The binder covers a stretch of β-strands and neighbouring loops on a FecR family protein from Bordetella pertussis, a surface where arginines lie among nonpolar side chains. The binder is a 126-residue nanobody with three binding loops, CDR1 to CDR3. All structures and outcomes here come from computation, not from experiment.

Target sequence: MADASTGVGERRQIVPGPGVRLVLASDSAVRLRIDATRRAIALLRGEMLVDVHSGAAQPALQVDTGYGMALAEQARFGVCRAGGSARIGVYAGSVQVASAPHAPWHRGEAGESLRLD

Starting nanobody: EVQLQASGGGLVQAGGSLRLSCAASGRTFSISTTAWFRQAPGKEREFVTAINLWTGTTSYTDSVKGRFTISRDNAKNTVYLEMNSLKPEDTAVYYCATDRLGLDDEDDLEGDVDYWGQGTQVTVSS

Numbering runs sequentially along each chain and follows no antibody scheme. Every mutation is made in the binder, on the running best.

## Trial 1: R100F

Arg100 in CDR3 forms a salt bridge with target Asp64 but lies near the like-charged target Arg81. What verdict would you give R100F for binding?

Unfavourable; predicted binding goes down. The variant has no reliable placement on the target. Losing the salt bridge probably costs more than relieving the repulsion gains.

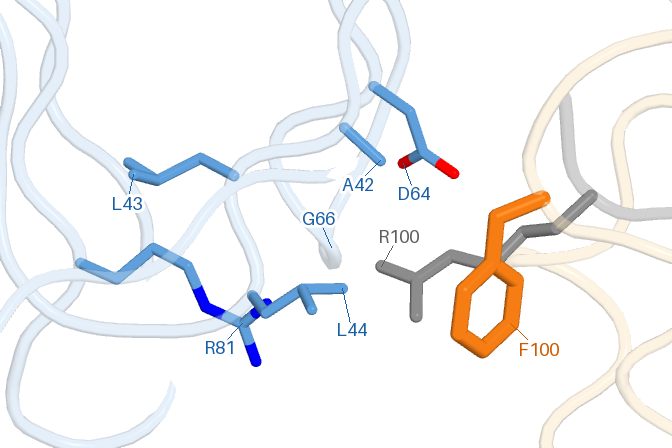
R100F near target Asp64 and Arg81, with the old side chain gray, the new one orange and target residues blue. Throughout, dashed lines are the polar contacts of just the one model drawn; only those that persist from model to model count as bonds in the text.

## Trial 2: D99Y, L101W, D108E

In CDR3, Asp99 pairs with target Arg33 and Asp108 with target Arg38, while Leu101 rests against target Arg31, Arg33, Ala40, Ile41 and Ala42. D99Y, L101W and D108E: keep or toss?

Toss; modelled binding worsens. No dependable bound structure emerges. A lost charge pair or an oversized tryptophan could be responsible, but the effects cannot be separated.

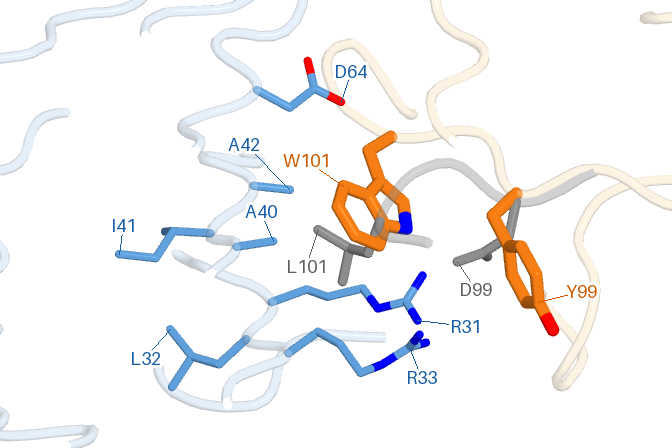
L101W and D99Y overlaid on the earlier pose, near target Arg31, Arg33 and Ala42.

## Trial 3: W54Y

Trp54 in CDR2 lies against target Gly68, Met69, Ala98, Ala100, Pro101 and Trp105. Is binding better after W54Y, or not?

Better, the prediction says, and this becomes the running best. Tyr54 keeps all those neighbours except Gly68. Binder Phe29 now meets target Tyr67, while binder Leu53 touches target Pro101 and binder Asn74 hydrogen-bonds to that proline's backbone. The smaller ring may let nearby loops settle closer.

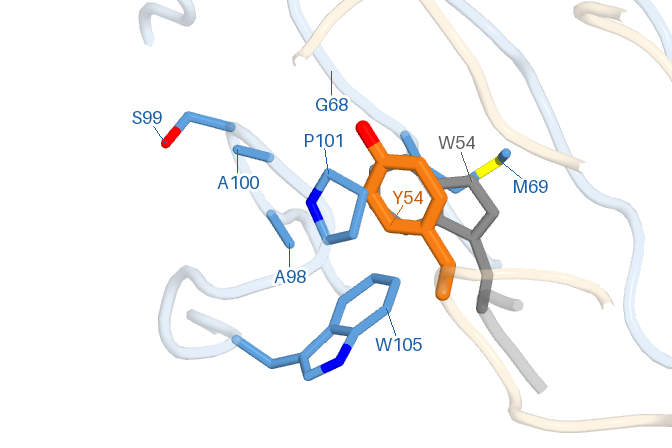
W54Y among target Met69, Ala98, Pro101 and Trp105.

## Trial 4: Y54I

Tyr54 now covers target Met69, Ala98, Ala100, Pro101 and Trp105. Do you think Y54I leaves the target bound more firmly than the running best does?

No, far less firmly in the model, and the binder's position becomes uncertain. Isoleucine is nonpolar, but its branched shape probably cannot replace a broad, flat ring.

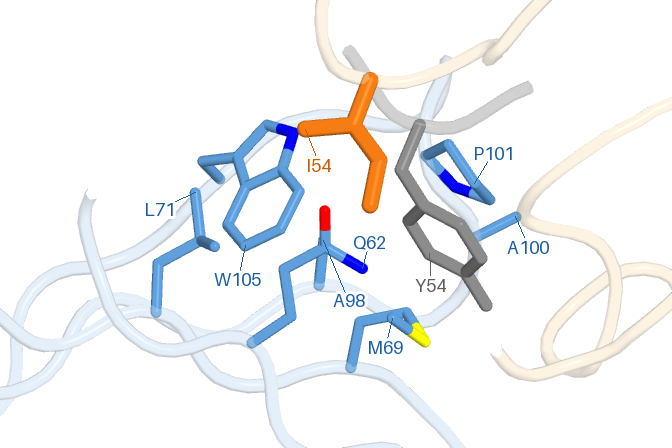
Y54I near target Met69, Leu71, Pro101 and Trp105.

## Trial 5: Y54K

Tyr54 has largely nonpolar neighbours, including target Met69 and Pro101. How would you judge Y54K for binding?

Unfavourable; computed binding drops sharply, with no trustworthy arrangement of the pair. Lysine offers a flexible chain and a charge where the patch seems to prefer an aromatic face.

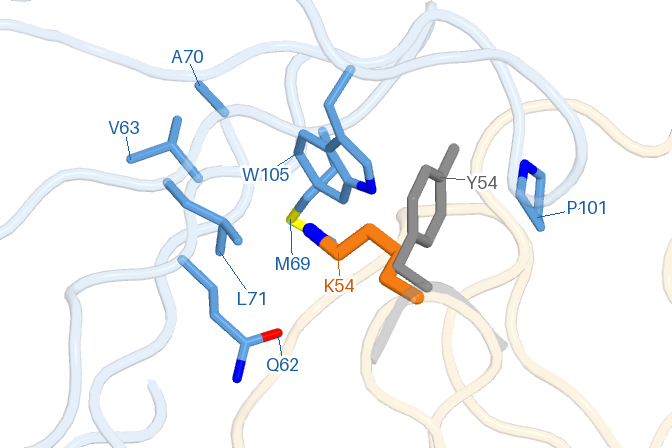
Y54K overlaid on the earlier pose, near target Gln62, Met69 and Trp105.

## Trial 6: Y54S

Tyr54 carries a hydroxyl on the ring that meets target Pro101 and Trp105, and serine has a hydroxyl too. Y54S: keep or toss?

Toss; predicted binding worsens greatly. The binder cannot be placed with confidence, which suggests that a hydroxyl is no substitute for the ring.

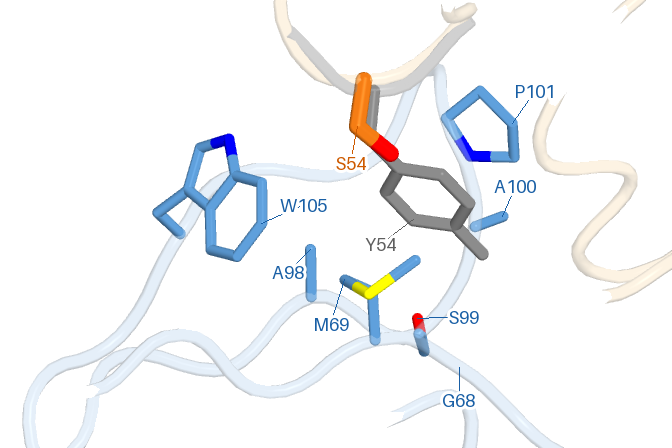
Y54S overlaid on the earlier pose, near target Met69, Pro101 and Trp105.

## Trial 7: L101D

Leu101 sits on target Ala40, Ile41 and Ala42, beside target Arg31 and Arg33. Is binding better after L101D, or not?

It is predicted to be worse, and no convincing complex forms. Despite the arginines, this site probably rewards nonpolar packing, and burying a carboxylate means stripping away its water.

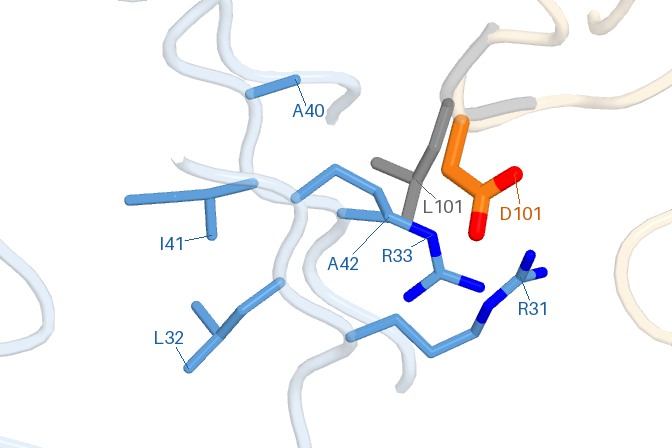
L101D overlaid on the earlier pose, near target Arg31, Arg33 and Ile41.

## Trial 8: D99S

In the running best, Asp99 makes its salt bridge with target Arg31. Would you expect D99S to leave the target bound more firmly?

Yes, far more firmly by prediction, and the mutation is carried forward. Ser99 only grazes Arg31, but binder Asp104 and Asp105 gain hydrogen bonds to target Gln62 and Thr37, respectively. Binder Asn74, Arg100 and Gly102 lose hydrogen bonds, and binder Arg27 approaches target Arg81. CDR3 may be reseating, though these mixed changes do not explain so large a gain.

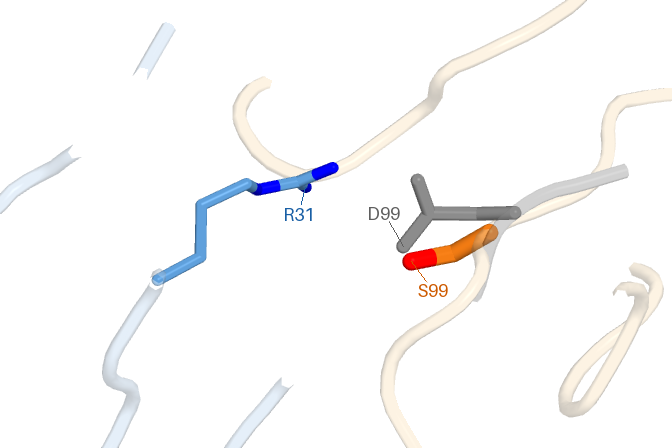
D99S beside target Arg31.

## Trial 9: L101A

Leu101 still occupies the site between target Arg31, Arg33 and Ala40 to Ala42. What is your verdict on L101A?

Unfavourable; modelled binding falls steeply. Ala101 only brushes target Arg31, Arg33 and Asp64. Binder Ser32 and Asn74 gain hydrogen bonds, while Asp104 and Asp105 lose theirs. Alanine is probably too short to fill the site and steady the loop.

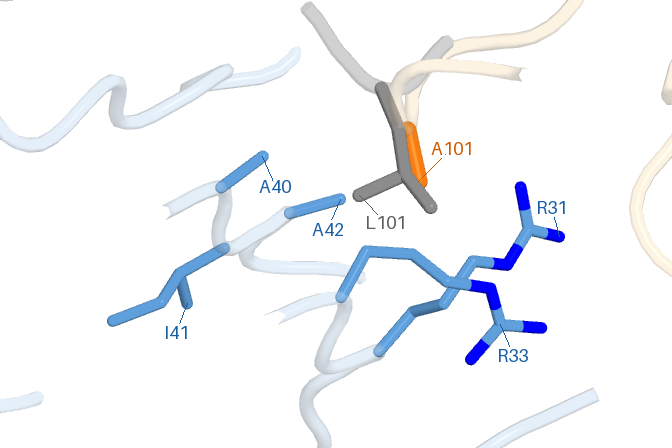
L101A among target Arg31, Arg33, Ala40, Ile41 and Ala42.

## Trial 10: Y54W, D108N, G111L

Tyr54 covers the patch around target Met69. In CDR3, Asp108 now has no lasting contact, and Gly111 skims target Arg33. Y54W, D108N and G111L: keep or toss?

Toss; computed binding is much worse. Trp54 touches the same residues as the tyrosine, while Asn108 and Leu111 find no stable partner. Binder Asp104 and Asp105 lose their hydrogen bonds, though Gly102 regains its bond to target Arg38. Trial 3 makes the tryptophan a suspect, but any of these mutations could contribute.

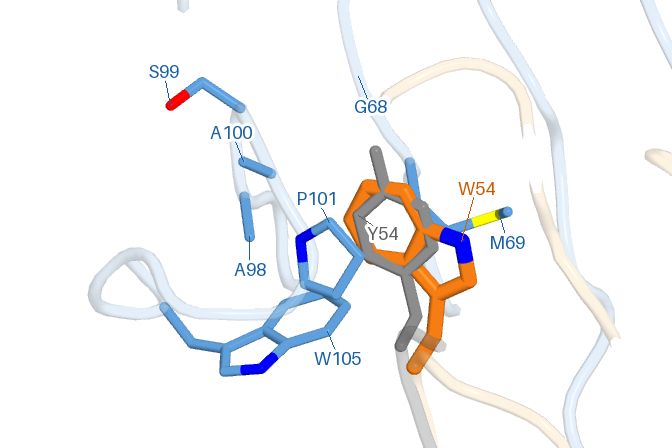
Y54W among target Gly68, Met69, Pro101 and Trp105.

## Trial 11: F29L, D105Y, E106A

Phe29 in CDR1 leans on target Gly66 and Tyr67. In CDR3, Asp105 hydrogen-bonds to target Thr37 and pairs with target Arg38, while Glu106 has no regular partner. Is binding better after F29L, D105Y and E106A, or not?

Better, yes, in the model, and all three join the running best. Leu29 contacts target Tyr67 and Ala100, while Tyr105 and Ala106 lightly touch target Arg38. Binder Asp107 loses a backbone hydrogen bond to Arg38 but also escapes the like charge of target Asp35. Reduced repulsion or a better CDR1 fit may help, though no single mutation can be credited.

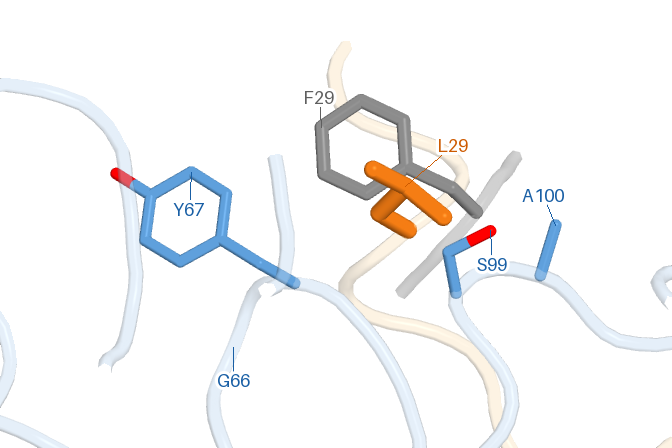
F29L near target Gly66, Tyr67 and Ala100.

## Trial 12: R100G

Arg100 now lies along target Ala42 and Leu44 and still pairs with target Asp64. In your view, does R100G leave the target held more firmly?

No, much less firmly, as computed. Gly100 scarcely reaches Ala42 and Asp64, although binder Ser32 gains a hydrogen bond to the latter. Together with R100F, this suggests that the site needs arginine's combination of reach and charge.

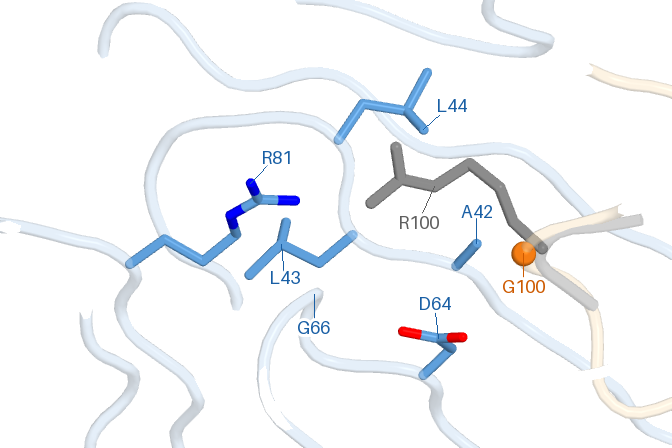
R100G near target Ala42, Leu44, Asp64 and Arg81.

## Trial 13: R27Q

Arg27 in CDR1 hydrogen-bonds to the backbone of target Gly66 and sits close to target Arg81. What verdict does R27Q earn?

Neutral; predicted binding is about flat, so Arg27 stays. Gln27 makes no persistent contact. The lost bond and the relieved repulsion may cancel, or both may matter little.

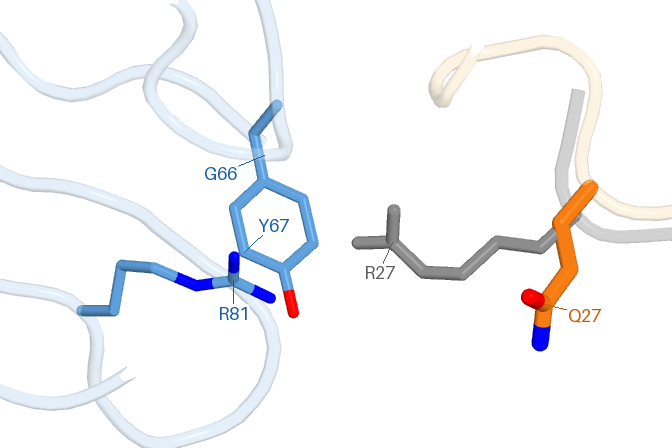
R27Q near target Gly66, Tyr67 and Arg81.

## Trial 14: R27W, L53F, Y105W

Arg27 bonds to target Gly66, Leu53 in CDR2 rests on target Pro101, and Tyr105 grazes target Arg38. R27W, L53F and Y105W: keep or toss?

Toss; binding is expected to worsen. Trp27 has no settled contact, Phe53 stays on Pro101, and the binder's Trp105 meets target Thr37. The extra bulk seems to buy little, but the contacts do not identify a culprit.

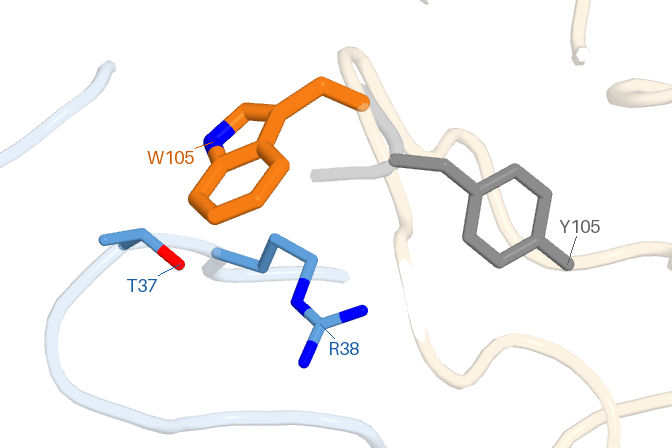
Y105W beside target Thr37 and Arg38.

## Trial 15: T55Y, L101F, D114N

Thr55 in CDR2 just reaches target Gln62. Leu101 nestles against target Arg31, Leu32 and Ala40 to Ala42, and Asp114 in CDR3 pairs with Arg31. Is binding better after T55Y, L101F and D114N, or not?

It is far worse in the prediction, with no reliable docking. Crowding by either new ring and loss of the salt bridge are plausible causes that this trial cannot tell apart.

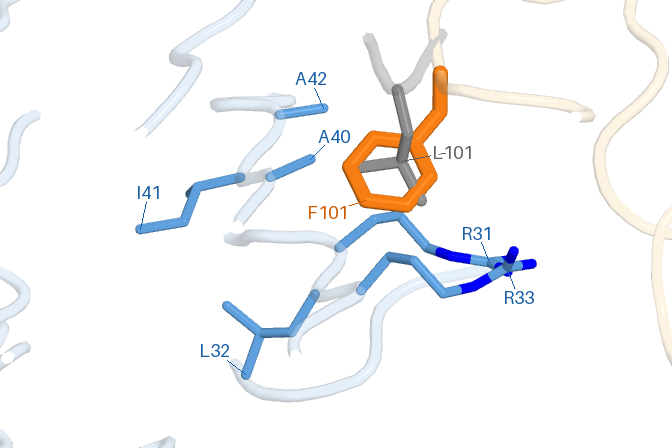
L101F among target Arg31, Leu32, Ala40 and Ala42.

## Trial 16: N52Y

Asn52 in CDR2 hydrogen-bonds to target Gln62. Would you say N52Y leaves the target bound more firmly than the running best does?

No, far less firmly, the model suggests, and the bound geometry is uncertain. Tyrosine may be too large to preserve that short polar link.

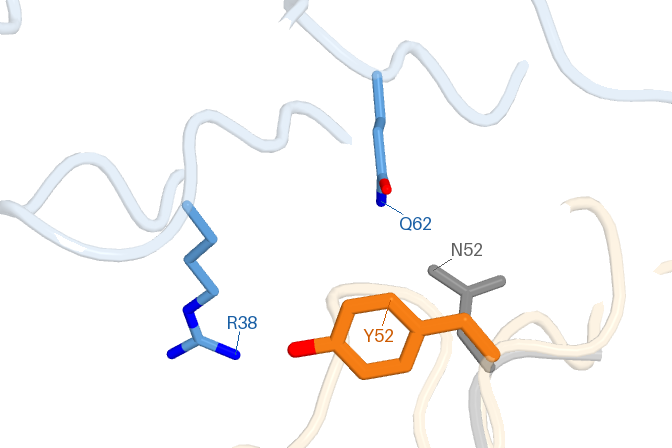
N52Y near target Arg38 and Gln62.

## What the target wants from a binder

The overall best is the design from trial 11. It carries F29L, W54Y, D99S, D105Y and E106A, has a confidently modelled interface, and is predicted to bind far better than the start.

Final nanobody: EVQLQASGGGLVQAGGSLRLSCAASGRTLSISTTAWFRQAPGKEREFVTAINLYTGTTSYTDSVKGRFTISRDNAKNTVYLEMNSLKPEDTAVYYCATSRLGLDYADDLEGDVDYWGQGTQVTVSS

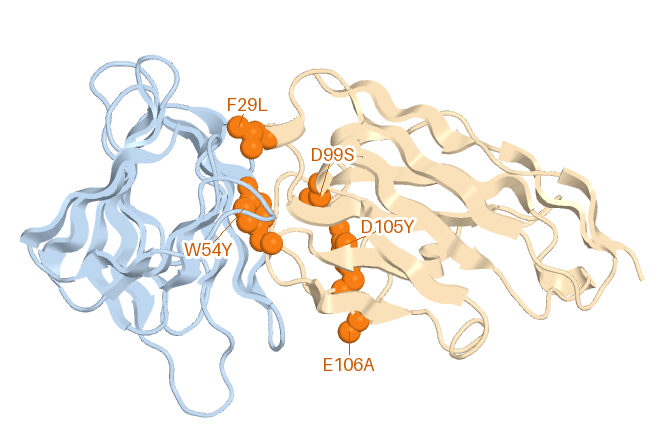
The final complex, with the target pale blue, the binder pale orange and side chains that differ from the start as orange spheres.

The predictions favour an aromatic ring at binder position 54, tyrosine over tryptophan, against target Met69, Pro101 and Trp105. At 101 they favour a medium-sized nonpolar leucine on target Ala40 to Ala42, and at 100 an arginine that reaches target Asp64. Small polar side chains suit position 52, where asparagine bonds to target Gln62, and position 99, where serine does far better than aspartate.

Around these anchors, binder Leu29 and Leu53 cover the target's loops, and binder Asp112 and Asp114 pair with target Arg33 and Arg31, although none of these is tested alone. Position 27 tolerates glutamine.

The predictions argue against removing the ring at 54, shrinking 101 or making it acidic, giving up the arginine at 100, and putting a bulky ring at 52. They also caution against keeping every acid that faces a target arginine, since modelled binding improves in variants that surrender the salt bridges at 99 and 105.